Target, the Nop domain of nucleolar protein 56 from Schizosaccharomyces pombe: VAPNLAELIGEMVGARLISHAGSLTNLSKCPASTVQILGAEKALFRALKTRGNTPKYGIIYHSSFIGKAGAKNKGRISRFLANKCSIASRIDNFSDAPTTAFGQVLRRQVEERLNFFDT

Starting nanobody, numbered sequentially along the chain: QVQLQESGGGLVQPGGSLRLSCAASGFTIDDYLMSWVRQAPGEGREWVSSISAITDRRWYADSVKGRFTIARDNVKNTLYLLMDSLKSDDTAVYYCAKTSIDYYGGLEVYWGQGTQVTVSS

Backbone model:
């Protein structure tokens, strides 16, 4: 289980990220830009074929943080959130003791960044 | 600097085989979604195959399933496309592509120069 990842982005979204990466270990190795596209791979194939717009429907786009962001800021928040998910997954992957403390800090950082963009 | 250099194209007869290579520098290919895309003369680009970051999940266009194999050699930092049972419809310039998302959430694609594959009798 990934307690910090779940605390940050929710248990359901976290589980989907892990499933798409294949394992928590694999997710912990992904750069933020790759975490951002998990779940959107088929849409990216379409964009390569047709020069279509970048999909905004990766797994992390289902988080409440993205819904709270103004339209112009959804991409910036998505990248920030993807980075925090990467950090959370590394902590959970290499931690022997279950804790949500780091996830709580990371969630606060995302909330602060979201508020900064909106104010 | 991200660079992609394709090689291994050439003239083959129908039913023949080729192996395309894409040597990457400036990044680790295992960390990114990597793709092959082809463009026949006078046509738009057609996605051929992709391999996932880290996990080696692989995807193929219906037109090439069962005939083409995408592979990655992380030691050589090289992407491959193994093409068997080639048909005249496979004639195209084949491009290697690195796909990522930029800071603003937009699609960022780096392309190689391409390698020509010609299938004719």
């Amino acid at each position: 289980v990934a307690p910090n990842l779940a605390e940050l982005i929710g248990e359901m979204v976290g589980a989907r990220l892990i499933s798409h990466a294949g394992s928590l270990t694999n997710l912990s190795k992904c750069p933020a830009s790759t975490v951002q596209i998990l779940g959107a791979e088929k849409a990216l194939f379409r964009a390569l074929k047709t020069r279509g717009n970048t999909p905004k429907y990766g797994i992390i786009y289902h988080s409440s943080f993205i819904g709270k962001a103004g339209a112009k800021n959804k991409g910036r928040i998505s990248r920030f959130l993807a980075n925090k998910c990467s950090i959370a997954s590394r902590i959970d992957n290499f931690s022997d003791a279950p804790t949500t403390a780091f996830g709580q800090v990371l969630r606060r950082q995302v909330e602060e960044r979201l508020n900064f963009f909106d104010t | 600097q991200v660079q992609l250099q394709e090689s291994g194209g050439g003239l083959v007869q129908p039913g023949g085989s080729l192996r395309l290579s894409c040597a990457a520098s400036g990044f680790t290919i295992d960390d990114y979604l990597m793709s092959w895309v082809r463009q026949a003369p006078g046509e738009g680009r057609e996605w051929v195959s992709s391999i996932s970051a880290i996990t080696d999940r692989r995807w193929y266009a219906d037109s090439v399933k069962g005939r083409f194999t995408i592979a990655r050699d992380n030691v050589k930092n090289t992407l491959y496309l193994l093409m068997d049972s080639l048909k005249s419809d496979d004639t195209a310039v084949y491009y290697c592509a690195k796909t990522s998302i930029d800071y603003y959430g937009g699609l960022e694609v780096y392309w190689g120069q391409g390698t020509q594959v010609t299938v004719s009798s």

All structures and binding outcomes here were predicted, not measured.

## Step 1: position 101

The substitution was I to Y at position 101 in CDR3, where isoleucine lay against target Q36 and I37 and hydrogen-bonded to R79 through its backbone. In this variant, the binder's predicted hold was essentially unchanged, so the starting design remained the template. Tyrosine also reached target T54 and P55, but binder D102 lost its backbone bond to target R79, perhaps offsetting the gain.

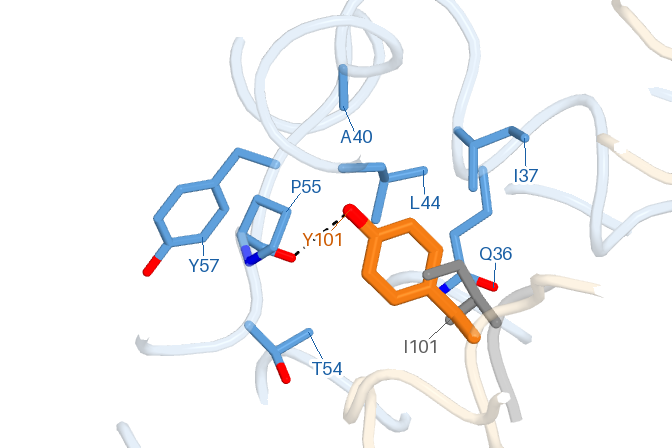
I to Y at position 101, with the old side chain gray, the new one orange, and target residues including Q36, I37, T54 and P55 blue. The close-ups each come from a single predicted structure, whose polar contacts are dashed; the text counts only contacts that most of the models share.

## Step 2: position 59

W to Y at position 59 replaced a CDR2 tryptophan resting on target E41 and F45. Against the template, the variant was predicted to be worse and was dropped. No reliable binding pose emerged, suggesting that this helical surface needed the broader indole ring.

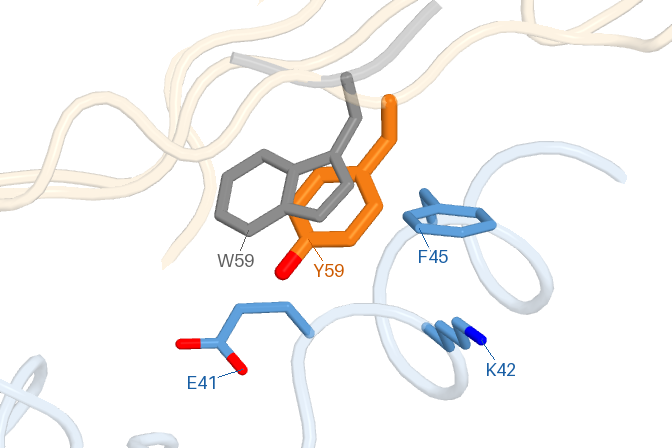
W to Y at position 59, with target E41, K42 and F45.

## Step 3: position 55

T to N at position 55 altered a CDR2 residue in contact with target A21. Where this substitution was made, predicted affinity slipped, and threonine stayed. The binder could not be placed with confidence. Possibly the polar amide was a poor partner for alanine's methyl group.

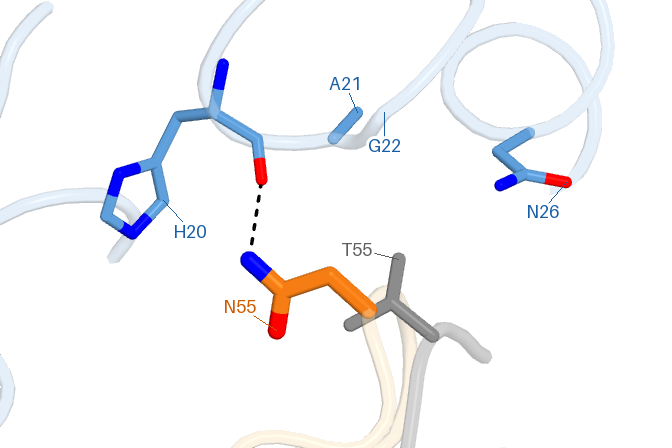
T to N at position 55, with target H20, A21, G22 and N26.

## Step 4: position 55

T to V at position 55 exchanged the hydroxyl of the threonine beside target A21 for a methyl. Given valine, binding was expected to improve, and this variant became the template. V55 only grazed target A21 and N26, while binder L33 gained contact with target E41. A nonpolar group of the same shape may have been easier to shield from water.

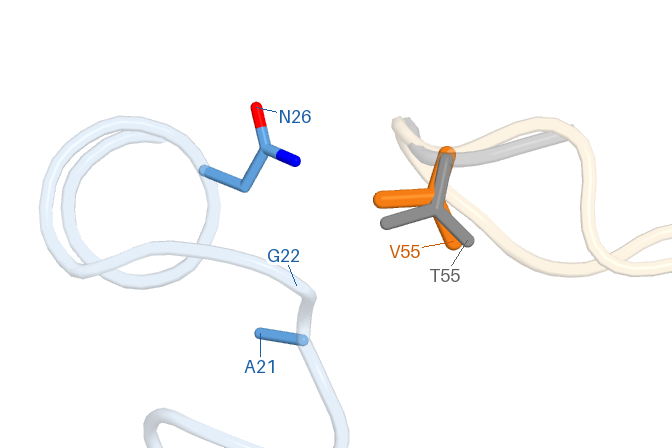
T to V at position 55, with target A21, G22 and N26.

## Step 5: position 33

L to Y at position 33 enlarged a CDR1 side chain lying on target I37, E41 and L44. The variant's modelled hold was about the same, and leucine was retained. Tyrosine kept those contacts, reached target T34 and hydrogen-bonded to E41. Losses elsewhere, including binder I54 against target N26, may have cancelled the benefit.

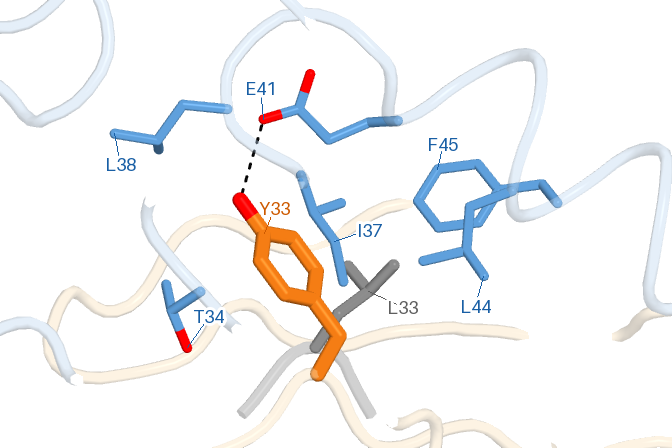
L to Y at position 33, with target T34, I37, E41 and L44.

## Step 6: position 105

G to L at position 105 added a side chain where a CDR3 glycine had skimmed target T54 and G75. Relative to the template, the prediction was far worse, and the substitution was discarded. No dependable pose remained. The loop probably needed glycine's small size or backbone freedom to fit here.

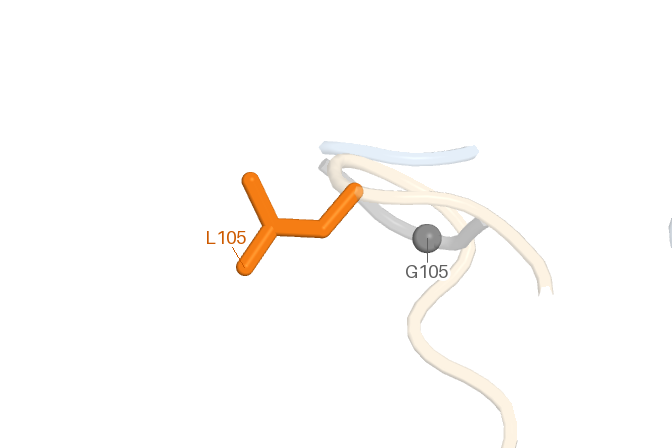
G to L at position 105, with the old binder laid onto the new pose and no target residue near enough to draw.

## Step 7: position 99

T to M at position 99 lengthened a CDR3 residue touching target L44. With methionine in place, predicted affinity climbed, and the substitution joined V55 in the template. M99 touched both L44 and L48 of the target, so the longer, nonpolar chain likely covered this hydrophobic helix face more fully.

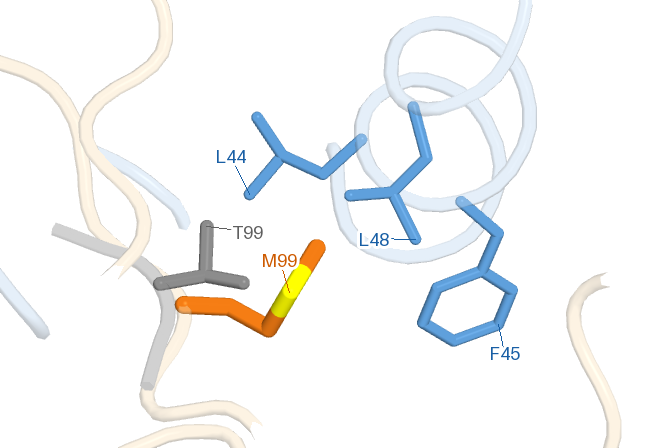
T to M at position 99, with target L44, F45 and L48.

## Step 8: position 103

Y to P at position 103 removed a CDR3 aromatic ring that leaned on target R79. Given proline, expected binding was about the same, and the template stood. P103 formed a backbone-to-backbone hydrogen bond with target R76, which may have made up for the lost ring contact.

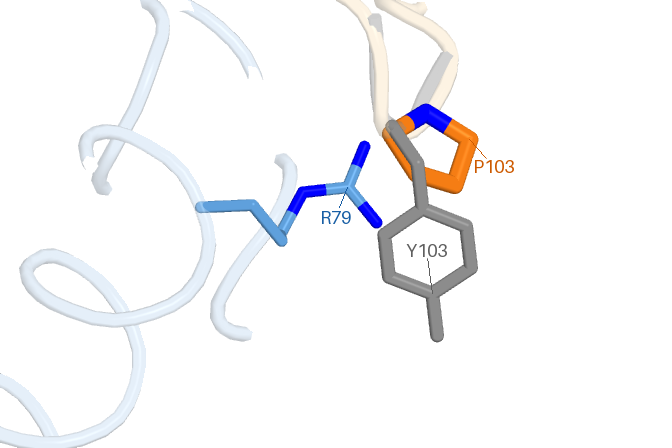
Y to P at position 103, with target R79.

## Step 9: position 57

R to H at position 57 replaced a CDR2 arginine that lay against target H20 and hydrogen-bonded to its backbone. In the histidine variant, the predicted hold was little changed, and arginine was kept. H57 only brushed target H20, suggesting that the bond mattered little or that small gains elsewhere compensated.

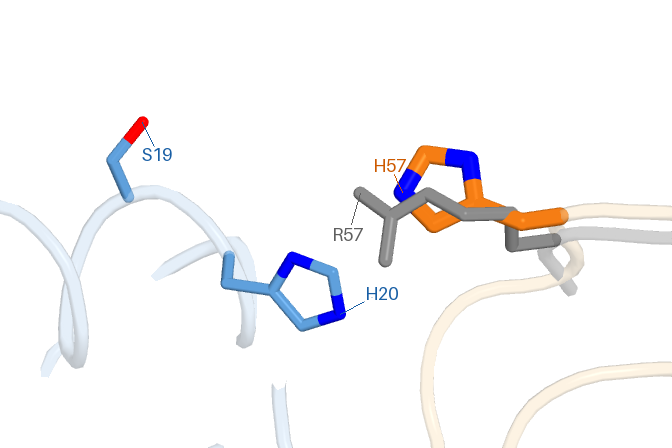
R to H at position 57, with target S19 and H20.

## Step 10: position 31

D to T at position 31 removed a charge from CDR1, where aspartate touched target P31 and bonded through its backbone to T34. Compared with the template, the variant was computed to be better, and it was carried forward. Threonine made the same contacts, so these did not explain the gain. Binder L107 newly touched target L44, and a neutral residue may also have been easier to bury beside proline.

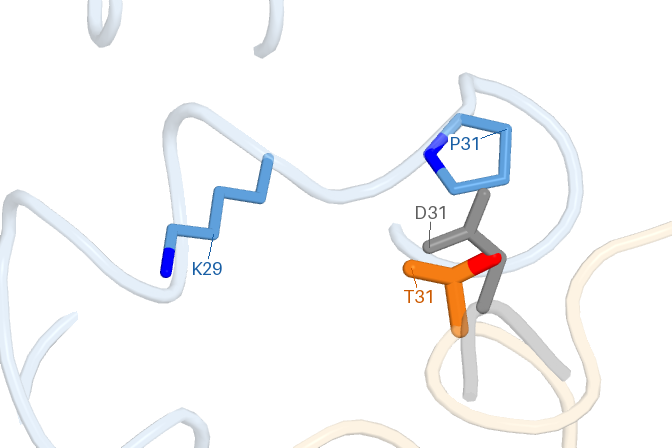
D to T at position 31, with target K29 and P31.

## Step 11: position 102

D to N at position 102 neutralized a CDR3 residue whose backbone bonded to target R79. Where this change was made, predicted affinity was preserved, and the template stayed as it was. Asparagine kept the bond, suggesting that the backbone mattered more here than the negative charge.

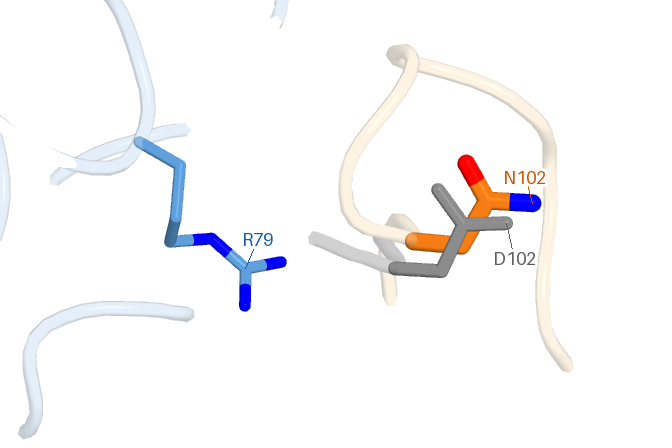
D to N at position 102, with target R79.

## Step 12: position 103

Y to P at position 103 recurred on the template carrying T31, where tyrosine touched both R76 and R79 of the target. Given proline, expected binding was again about level, and tyrosine stayed. P103 made only glancing contact with target G75, R76 and R79, so the aromatic ring appeared dispensable.

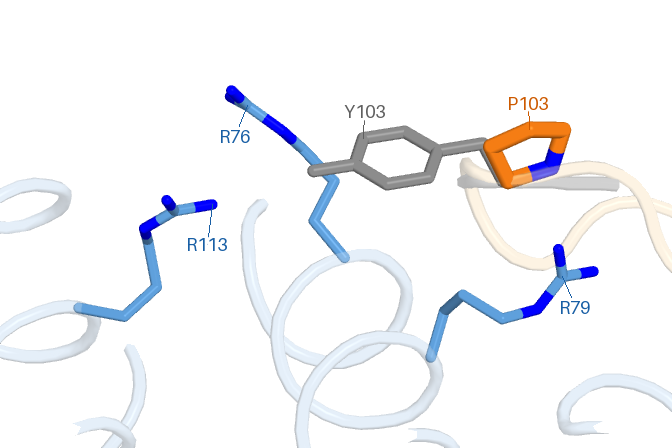
Y to P at position 103, with target R76, R79 and R113.

## Step 13: position 104

Y to D at position 104 put an acid in place of a CDR3 ring resting on target R76. The variant's computed hold was essentially unchanged, and it was not adopted. Aspartate formed a salt bridge with that arginine, apparently worth about as much as the ring contact, perhaps because pairing charges costs them some hydration.

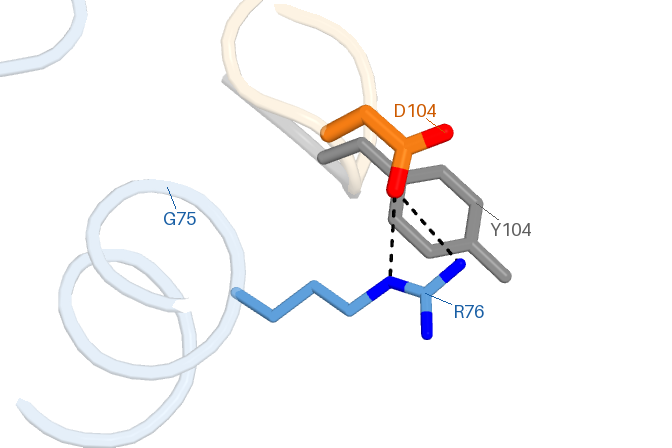
Y to D at position 104, with target G75 and R76.

## Step 14: position 55

V to I at position 55 added a carbon to the valine that lightly touched target H20, A21, G22 and N26. Against the template, the prediction was worse, so valine remained. Isoleucine settled against target A21, and binder R45 came near the like-charged target R51. The extra bulk may have nudged the binder into a less favorable position.

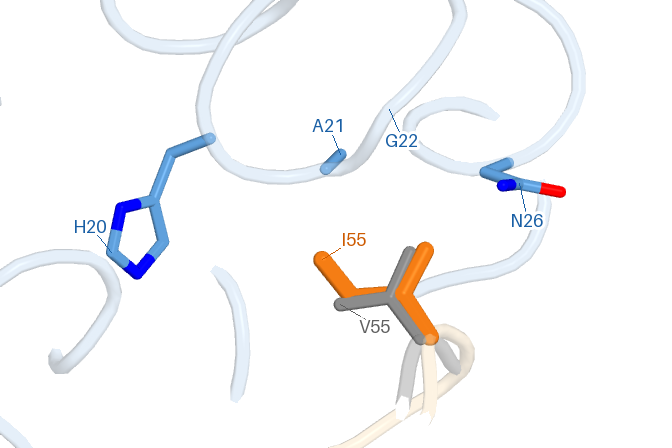
V to I at position 55, with target H20, A21, G22 and N26.

## Step 15: position 57

R to S at position 57 removed the long side chain that touched and hydrogen-bonded to target H20. With serine there, modelled affinity was preserved, and the template was left alone. S57 had no stable target contact. Together with the histidine result, this suggested that the position contributed little.

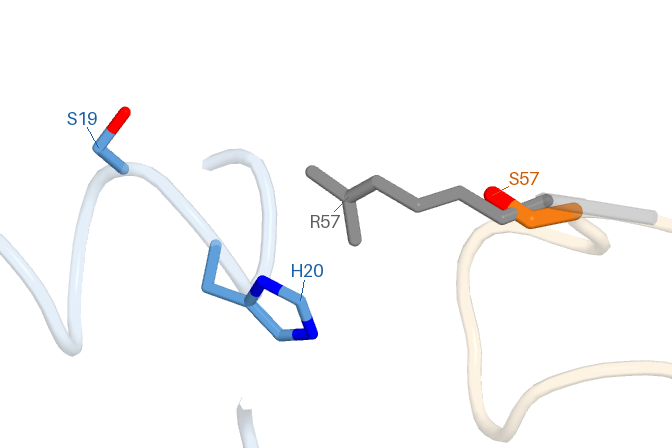
R to S at position 57, with target S19 and H20.

## Step 16: position 99

M to L at position 99 replaced a methionine that by now touched target L44, F45 and L48. Given leucine, expected binding was practically unaltered, and methionine was kept. Leucine reached the same residues, so the earlier gain likely reflected hydrophobic bulk rather than anything peculiar to methionine.

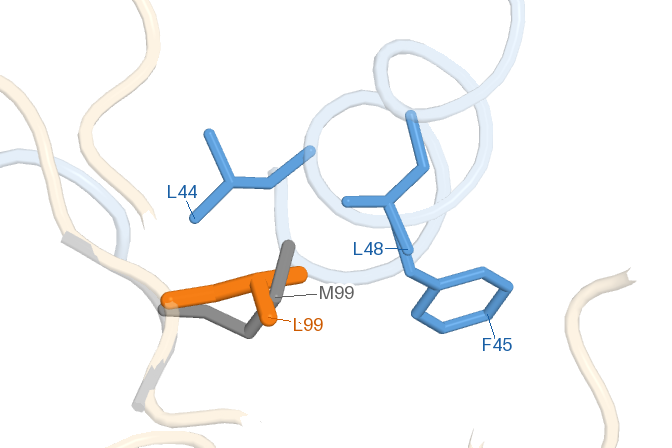
M to L at position 99, with target L44, F45 and L48.

## Step 17: position 103

Y to E at position 103 introduced a negative charge where tyrosine lay on target R76 and R79. In this variant, the predicted hold was about the same, and the template stood. Glutamate only grazed target G75, R76 and R79 and formed no salt bridge. Merely placing an acid near the arginines seemed insufficient.

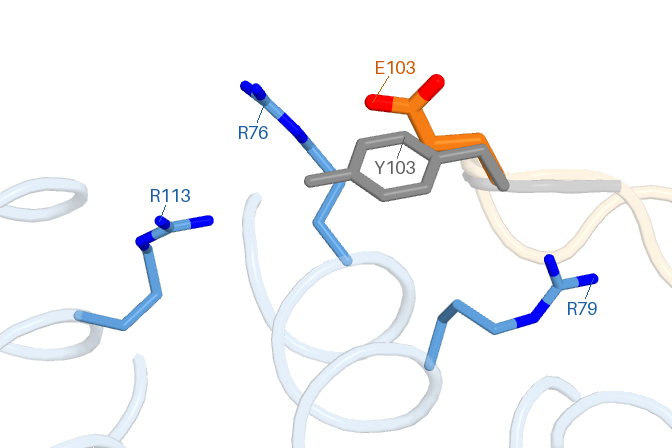
Y to E at position 103, with target R76, R79 and R113.

## Step 18: position 101

I to Y at position 101 was repeated, with isoleucine now touching target Q36, I37, L44 and P55 and still bonded through its backbone to R79. Relative to this template, the variant was predicted to be worse and was set aside. Tyrosine spread onto target A40, T54, K56 and Y57, but binder L33 and M99 both lost contact with target L44. A ring tolerated in the starting design may have disturbed the hydrophobic packing that had since developed.

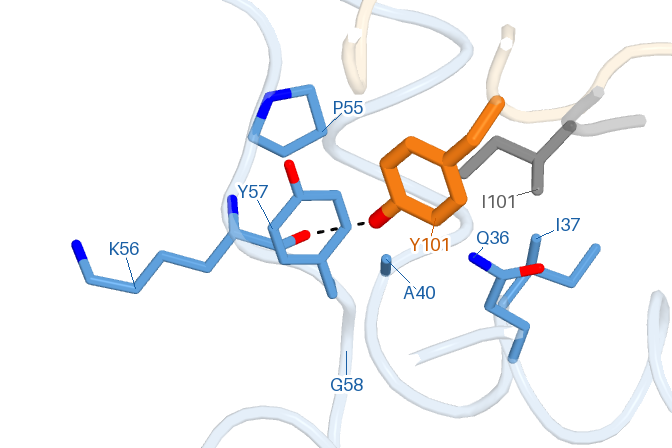
I to Y at position 101, with target Q36, I37, A40, P55, K56 and Y57.

## Final design

The best design came from step 10 and combined D to T at position 31, T to V at position 55 and T to M at position 99. It was predicted to bind far better than the start, with moderate confidence in the modelled interface.

Final sequence: QVQLQESGGGLVQPGGSLRLSCAASGFTIDTYLMSWVRQAPGEGREWVSSISAIVDRRWYADSVKGRFTIARDNVKNTLYLLMDSLKSDDTAVYYCAKMSIDYYGGLEVYWGQGTQVTVSS

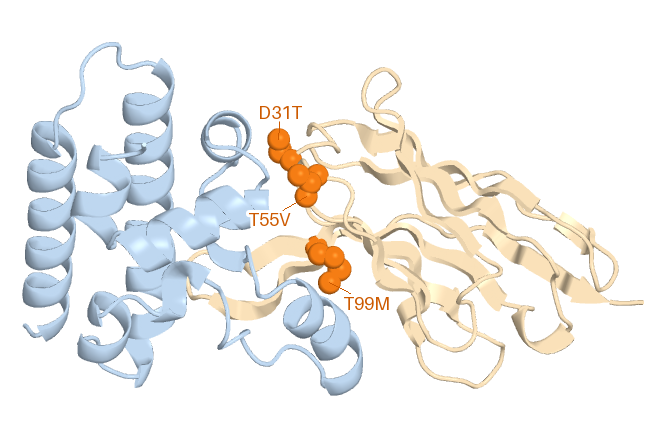
The whole final complex, with the target pale blue, the binder pale orange and the side chains that differ from the start as orange spheres.

## What the predictions favored

The predictions favored nonpolar coverage of the target helix bearing L44, F45 and L48. Methionine or leucine at binder position 99 suited this patch, alongside L33, L107 and the framework tryptophans W47 and W111. Position 59 preferred tryptophan to tyrosine over target E41, K42 and F45. Compact, nonpolar valine did best at position 55, near target A21, and neutral threonine outperformed aspartate at position 31, beside target P31.

In CDR3, the favored arrangement kept isoleucine at 101, glycine at 105, and backbone hydrogen bonds to target R79 and T54. Binder positions 57, 102, 103 and 104 tolerated the substitutions tried, without gaining from them.

The changes to avoid, by these predictions, were bulk at 105 above all, a smaller ring at 59, an amide or a larger side chain at 55, and tyrosine at 101 once the surrounding packing had developed. Extra contacts or a new salt bridge did not by themselves raise predicted affinity, which seemed to depend more on side chains that fitted without disturbing the hydrophobic center of the interface.